# Nanobody variants at a helical face of acyl carrier protein

The surface that this nanobody covers on its target, a eukaryotic acyl carrier protein, is built from helices and the loops beside them. Exposed leucine, valine and methionine side chains lie along one helix, with aspartates and glutamates around them. Every structure and outcome described here reflects a computed view of the interface, and none is a laboratory measurement.

Target sequence: MQAVRAAVLKRMRVGVTAPWVQAPVVTNASRLFSAEAHGTYLDKHVVTDRVLSVVKKMQKVDSAKVTPNAHFQNDLGLDSLDTVEVVMAFEEEFAIEIPDADADKITSCADAIEYIASQPRAK

Starting nanobody sequence: EVQLVESGGGLVQPGRSLTLSCAASGFISSFRLVGWYRQAPGKQRELVAAIRGGKTLEADSVKGRFTISRDNAKNSIYLQMNSLRPEDTALYYCAALSGRTLTMYWGQGTQVTVSS

Backbone model:
Amino acid sequence: MQAVRAAVLKRMRVGVTAPWVQAPVVTNASRLFSAEAHGTYLDKHVVTDRVLSVVKKMQKVDSAKVTPNAHFQNDLGLDSLDTVEVVMAFEEEFAIEIPDADADKITSCADAIEYIASQPRAK
Amino acid sequence: EVQLVESGGGLVQPGRSLTLSCAASGFISSFRLVGWYRQAPGKQRELVAAIRGGKTLEADSVKGRFTISRDNAKNSIYLQMNSLRPEDTALYYCAALSGRTLTMYWGQGTQVTVSS
Repeated sequence: MQAVRAAVLKRMRVGVTAPWVQAPVVTNASRLFSAEAHGTYLDKHVVTDRVLSVVKKMQKVDSAKVTPNAHFQNDLGLDSLDTVEVVMAFEEEFAIEIPDADADKITSCADAIEYIASQPRAK
Repeated sequence: EVQLVESGGGLVQPGRSLTLSCAASGFISSFRLVGWYRQAPGKQRELVAAIRGGKTLEADSVKGRFTISRDNAKNSIYLQMNSLRPEDTALYYCAALSGRTLTMYWGQGTQVTVSS
């Protein structure tokens, strides 16, 4: 409750925590140099195209039904083992490991796209 | 380095049973997935049963007939195949996925032929 402490906080408030310095500049530069440059995050559009391509290669899958929102079981008719296989195909395609807890949450193309796009090691 | 060696294949009549075995040189408990694939003539290799995260899964086409199991003490994976049908005829491969290297290890395969 000292006036000295208030002055120190006032000085620290004046721009030490300015969000513009840490977020916009670094994020924009990283986006310009996507996964091809240094294995940063893949463009979500690129992830989407590659996810759909992997799913369309599944033997049981009707390619016409493969959309960015398609549910593996409900829309594409994949069983639990097919879902394991498609997740393994994603791991191989993007050269990442998907932990079991995360793999259990991937039940649709949309889930896969969101997960893979959030992975800094995805290639 | 992991080596997988399958055994137990053969020629059997429809309706009969076989047990496939897969002996591994590495600890099978350290793999994030172990499983059985099969490849029928003129077809692509397909996963028919797997263990992932301690959970056993079988393909719908073999559900109720095939059961995968693991014996960590014997470092072995098994496929119990009951009520065999001619469409089960295939070369059966044991497989294991290492999470660390994203490497799939394969055995040489064991032939299962179901014919009258």

Residues are numbered sequentially along each chain, without an antibody numbering scheme. Each round alters the working design, the best binder so far, and is compared with it.

## The CDR2 edge and the CDR3 loop

In round 1, when Arg52 to Glu is engineered into the binder, the target is predicted to find it a far looser partner. Arg52, in CDR2, rests against target Val84 and Asp100 and forms a salt bridge with target Asp104. The variant cannot be placed reliably, plausibly because a negative charge now faces those aspartates. Arg52 stays.

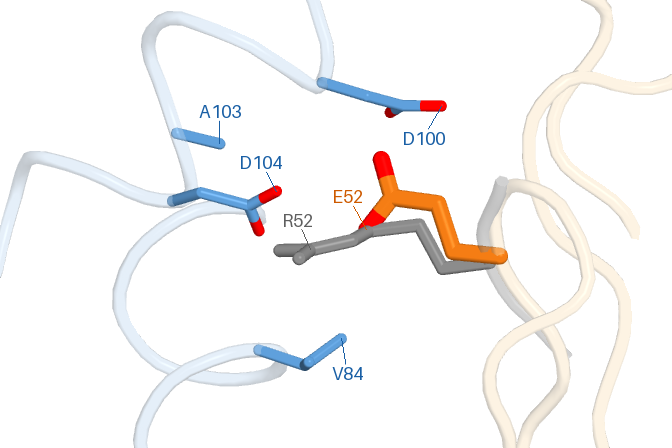
Arg52 to Glu is overlaid on the earlier pose, with the old side chain gray, the new one orange, and target Val84, Asp100, Ala103 and Asp104 blue. Dashes in these pictures mark polar contacts in a single prediction; the text goes by what most predictions agree on, which may be fewer bonds.

Following Arg100 to Pro in round 2, the modelled complex is more stable. The CDR3 arginine has no lasting contact with the target, and proline only grazes target Glu97. So small a contact explains little, but proline restricts the backbone and may hold the loop in a useful shape. Pro100 enters the working design.

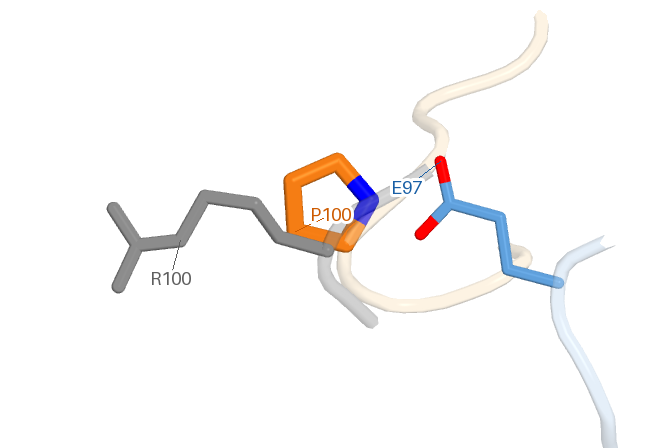
Arg100 to Pro is shown beside target Glu97.

## CDR1 and CDR3 near the acidic loop

In terms of predicted binding, Arg32 to Gly in round 3 is a large step backward. Arg32, in CDR1, forms salt bridges with target Glu91, Glu97 and Asp100, lies along Glu97, and hydrogen-bonds to the backbone of target Ile98. Glycine has no side chain to do this work, which probably explains why no dependable binding position emerges. The change is dropped.

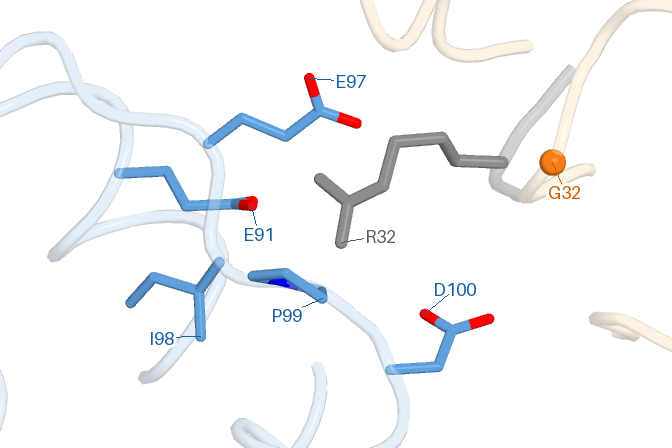
Arg32 to Gly is overlaid on the earlier pose, near target Glu91, Glu97, Ile98 and Asp100.

Round 4 examines Pro100 to Ile, and the computed result is a loss in binding. The light touch on target Glu97 disappears and the binder shifts, bringing its framework Leu47 against target Glu85. Neither isoleucine nor arginine makes a steady contact from this position, consistent with proline acting through loop shape. Pro100 is retained.

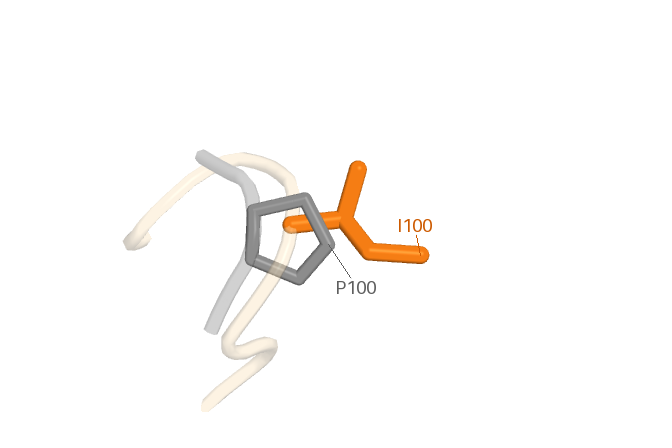
Pro100 to Ile is shown with the old binder overlaid on the new pose.

## CDR2 over the helical face

With Arg52 to His and Ala59 to Leu together in round 5, the binder is expected to hold the target far more loosely. Histidine is shorter than arginine and mostly neutral, so it is unlikely to preserve the salt bridge to target Asp104. Leucine adds bulk where Ala59 only brushes target Asp79 and Leu81. The variant has no reliable placement, and the effects of the two changes cannot be separated. Neither is kept.

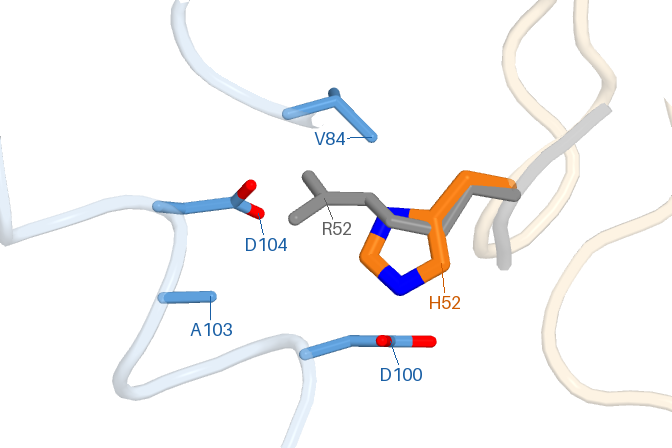
Arg52 to His is overlaid on the earlier pose, near target Val84, Asp100, Ala103 and Asp104.

In round 6, Leu57 to Tyr improves predicted binding. The binder's leucine meets only target Leu81, whereas tyrosine spreads across Ser80, Leu81 and Val84. Binder Leu47 also settles against target Glu85. The broad aromatic ring appears to cover this largely nonpolar stretch of helix more fully, and Tyr57 is carried forward.

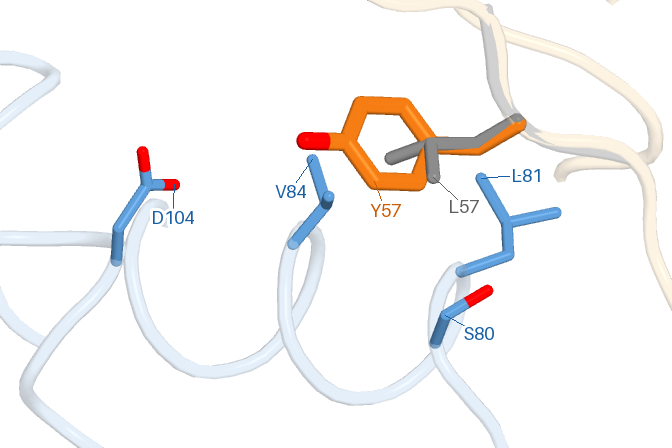
Leu57 to Tyr is shown near target Ser80, Leu81, Val84 and Asp104, with the old binder overlaid on the new pose.

## The CDR3 and CDR2 flanks

When Leu102 to Pro is introduced in round 7, the target is predicted to find the binder an essentially unchanged partner. Leu102, in CDR3, leans on target Glu91, while proline just reaches target Ile96. The leucine's packing seems to contribute little, though without a gain the working design keeps it.

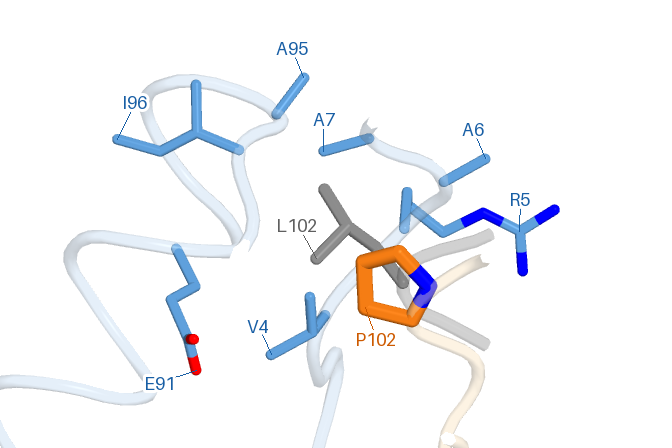
Leu102 to Pro is shown with target Glu91, Ala95, Ile96 and the stretch from Val4 through Ala7.

Following Ala50 to Asp and Lys55 to Tyr in round 8, the computed complex is far less stable. In the working design's CDR2, Ala50 skims target Leu81 and Lys55 forms a salt bridge with target Asp104. The variant has no trustworthy position on the target. A carboxylate beside a hydrophobic residue could be costly, as could the loss of lysine's charge, but this round does not distinguish them. Both changes are discarded.

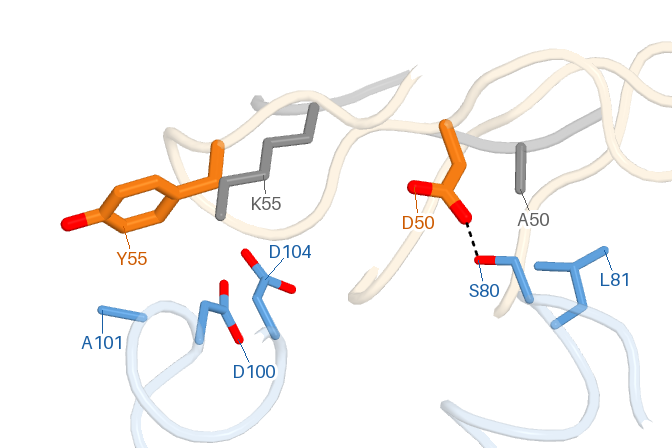
Ala50 to Asp and Lys55 to Tyr are shown with target Ser80, Leu81, Asp100 and Asp104.

## CDR1 and CDR2 across the loop and helix

For predicted binding, Arg32 to Asn in round 9 is a step backward. Asparagine hydrogen-bonds to target Glu97, but gives up arginine's salt bridges to Glu91 and Glu97 and its bond to the target's Ile98 backbone. A short, neutral amide apparently replaces only part of what a long, charged side chain provides. Arg32 remains.

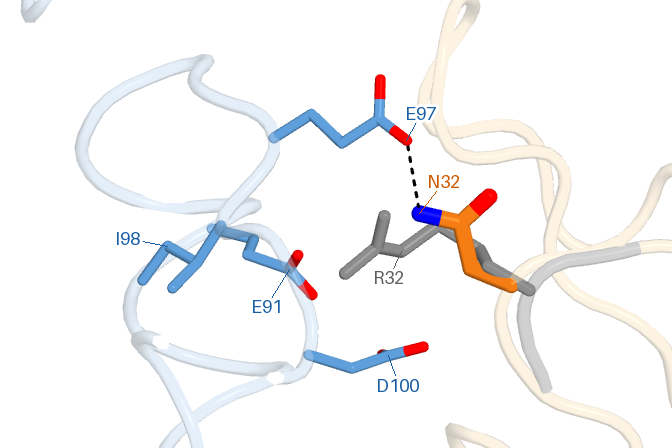
Arg32 to Asn is shown with target Glu91, Glu97, Ile98 and Asp100.

Round 10 examines Arg32 to Asn combined with Glu58 to Ile, and the result is a large predicted loss against the working design. Asn32 again makes only a hydrogen bond to target Glu97, and binder position 58 grazes target Leu81 with either side chain. Comparison with round 9 suggests that Ile58 adds a penalty, although the contacts do not show why. Neither change is adopted.

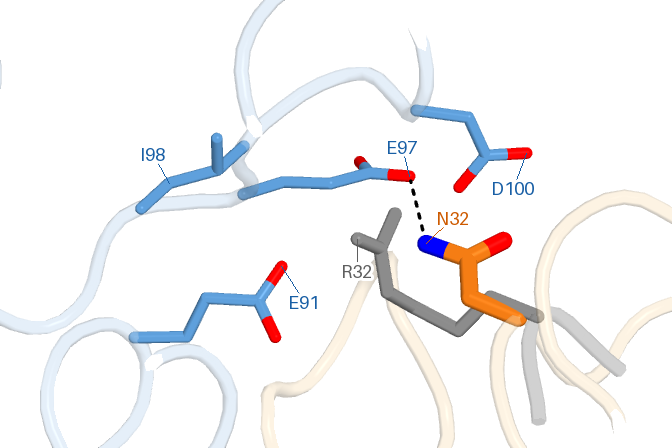
Arg32 to Asn in the round 10 variant is shown with target Glu91, Glu97, Ile98 and Asp100.

With Tyr57 to Thr in round 11, the binder is expected to hold the target more loosely. Threonine still meets target Ser80 and Leu81 but no longer reaches Val84, and the salt bridge from binder Lys55 to target Asp104 is also lost. This supports the idea that the ring's reach matters, and Tyr57 stays.

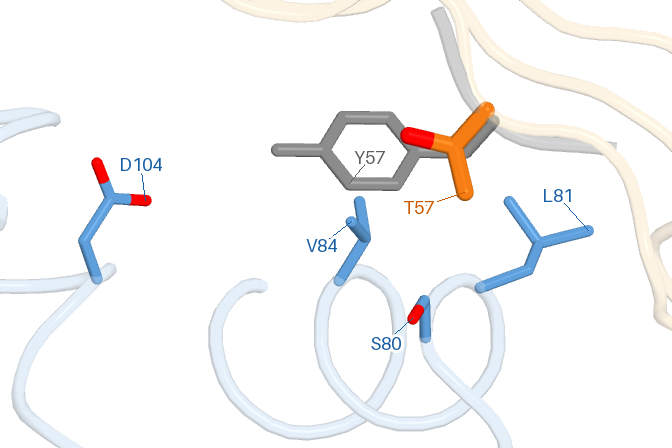
Tyr57 to Thr is shown with target Ser80, Leu81, Val84 and Asp104.

In round 12, Leu33 to Ile strengthens modelled binding. Both side chains sit against target Met88 from CDR1, and elsewhere binder Arg52 loses a salt bridge to target Asp100, so the contacts do not account for the gain. Isoleucine branches closer to the backbone and may fit the methionine better or steady the loop. Ile33 joins the working design.

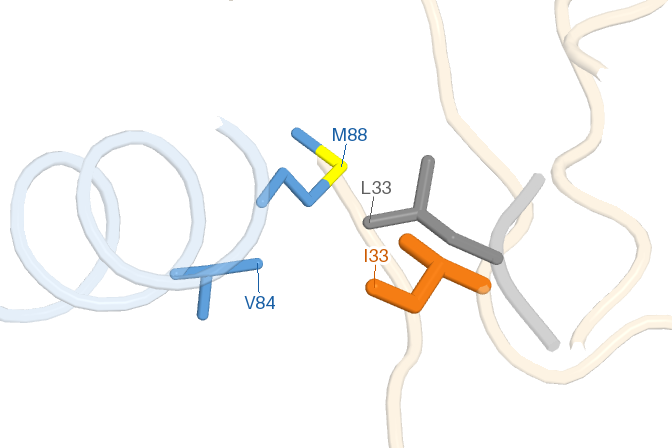
Leu33 to Ile is shown with target Val84 and Met88.

When Tyr57 to Ile is built into the binder in round 13, the target is predicted to find it a much looser partner. Like threonine, isoleucine keeps target Ser80 and Leu81 but misses Val84. Target Asp100 also trades its salt bridge with binder Arg32 for one with binder Arg52. Since leucine and isoleucine both trail tyrosine, hydrophobic character alone seems insufficient here. Tyr57 is kept.

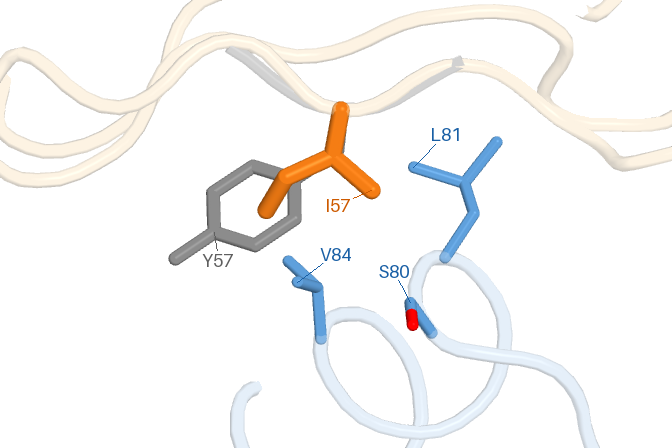
Tyr57 to Ile is shown near target Ser80, Leu81 and Val84, with the old binder overlaid on the new pose.

## The helix end and the adjoining loop

Following Leu102 to Ser in round 14, the modelled complex is about equally stable. In this working design, Leu102 lies against target Glu91, Ala95, Ile96 and Glu97, whereas serine only brushes Glu91 and Ile96. Binder Arg32 also loses its links to target Asp100 and the Ile98 backbone. The contacts do not explain why these losses cost so little, but the outcome agrees with round 7 in suggesting a tolerant position. Leu102 stays.

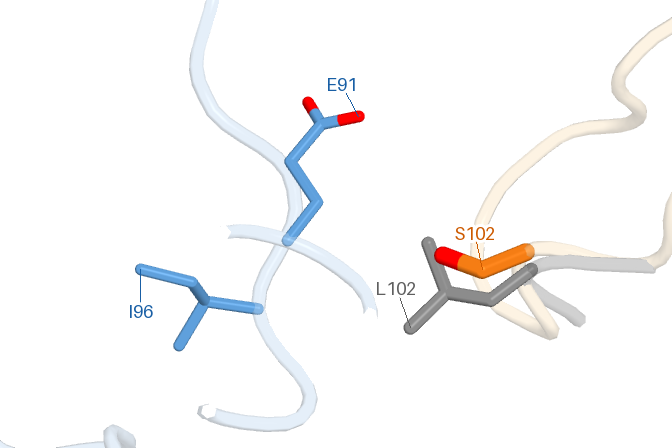
Leu102 to Ser is shown near target Glu91 and Ile96, with the old binder overlaid on the new pose.

In terms of computed binding, the pairing of Arg32 to Lys with Leu97 to Arg in round 15 is an improvement. Lys32 preserves the salt bridges to target Glu91 and Glu97 and the hydrogen bond to the Ile98 backbone, though not the bridge to Asp100. In CDR3, Arg97 rests on target Met88 as leucine does, and adds a hydrogen bond to that residue's backbone and a salt bridge to target Glu91.

Arginine's nonpolar stem and charged tip plausibly suit this boundary between hydrophobic and acidic surface. Neither change is tested alone, however, so the gain belongs to the pair, and both are carried forward.

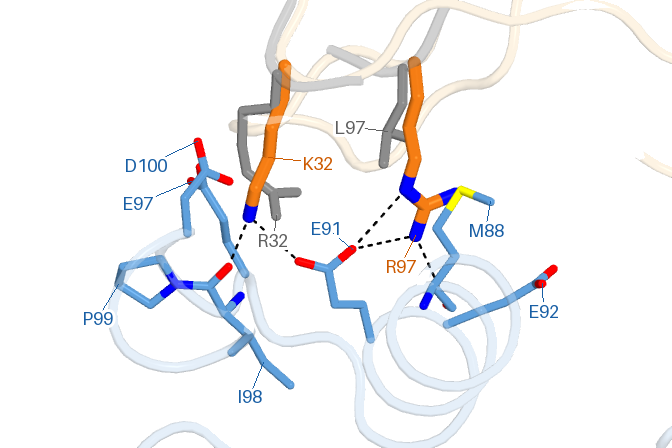
Arg32 to Lys and Leu97 to Arg are shown with target Met88, Glu91, Glu97, Ile98 and Asp100.

In round 16, Lys32 to Phe greatly weakens predicted binding. The ring only skims target Glu97, and lysine's salt bridges and backbone hydrogen bond are gone. Binder Arg52 leaves target Asp104 to engage Glu91, Asp100 and the Ile98 backbone, evidently without making up the loss. Taken with glycine and asparagine, phenylalanine points to a need for positive charge that bulk cannot meet. Lys32 remains.

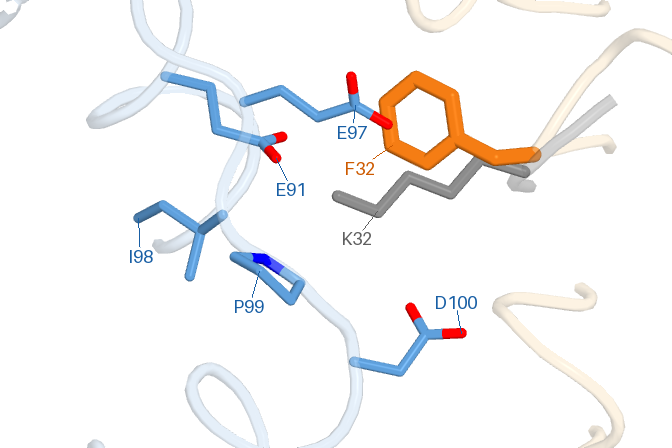
Lys32 to Phe is shown with target Glu91, Glu97, Ile98 and Asp100.

Round 17 examines Ala50 to Phe together with Arg97 to Lys, and the result is a large loss in computed binding. No reliable arrangement of the complex emerges. Phenylalanine may crowd target Leu81, which alanine just reaches, and lysine may not reproduce arginine's bonds to target Met88 and Glu91. Either or both could be responsible, and neither is kept.

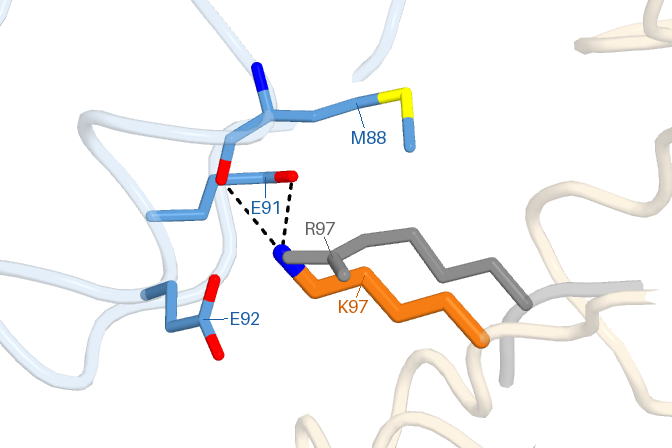
Arg97 to Lys is shown with target Met88, Glu91 and Glu92.

With Gly99 to Leu in round 18, the binder is expected to hold the target more loosely. The CDR3 glycine scarcely meets target Glu97, while leucine packs against it. Binder Gln44 gains packing on target Gln59, but binder Leu102 loses its packing on target Ile96. A nonpolar group may be a poor neighbour for the glutamate, or the loop may need glycine's backbone freedom. Gly99 stays.

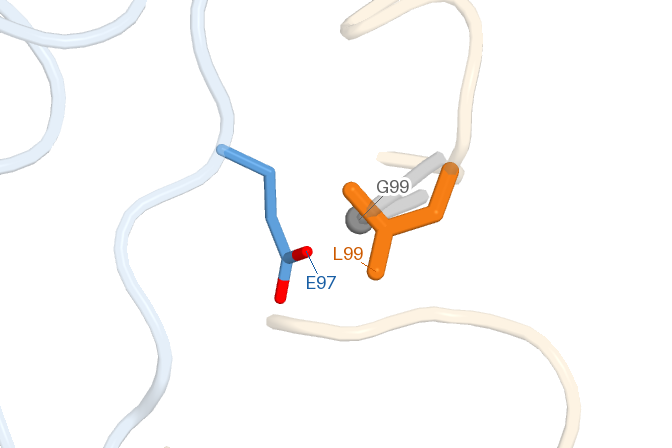
Gly99 to Leu is shown beside target Glu97.

## The whole interface

The best design overall is the one from round 15, carrying Arg32 to Lys, Leu33 to Ile, Leu57 to Tyr, Leu97 to Arg and Arg100 to Pro. It is predicted to bind far better than the starting nanobody, and its interface is modelled with confidence.

Final nanobody sequence: EVQLVESGGGLVQPGRSLTLSCAASGFISSFKIVGWYRQAPGKQRELVAAIRGGKTYEADSVKGRFTISRDNAKNSIYLQMNSLRPEDTALYYCAARSGPTLTMYWGQGTQVTVSS

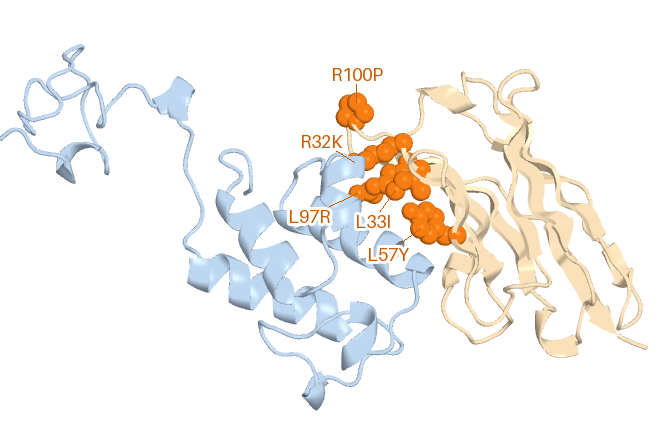
The final complex is shown with the target pale blue, the binder pale orange, and side chains that differ from the start as orange spheres.

The predictions favor long, positively charged side chains facing the target's acidic residues. The clearest cases are lysine or arginine at binder position 32, reaching target Glu91, Glu97 and the Ile98 backbone, and arginine at position 52, beside target Asp100 and Asp104. Binder Lys55 and Arg97 fit the same pattern, although their evidence comes from paired changes.

Over the target's nonpolar strip, they favor tyrosine at binder position 57, spanning target Ser80, Leu81 and Val84, and isoleucine at position 33, against target Met88. In CDR3 they prefer Gly99 and Pro100, possibly for loop shape, while position 102 tolerates proline or serine. The binder's framework residues Gln44, Leu47 and Asp60 also contact the target but are untested.

The changes to avoid, on these predictions, are a neutral residue at binder position 32, an acid at 52, a smaller nonaromatic side chain at 57 and leucine at 99. Replacing binder Ala50 with a charged or bulky residue is also suspect, though neither is tested alone.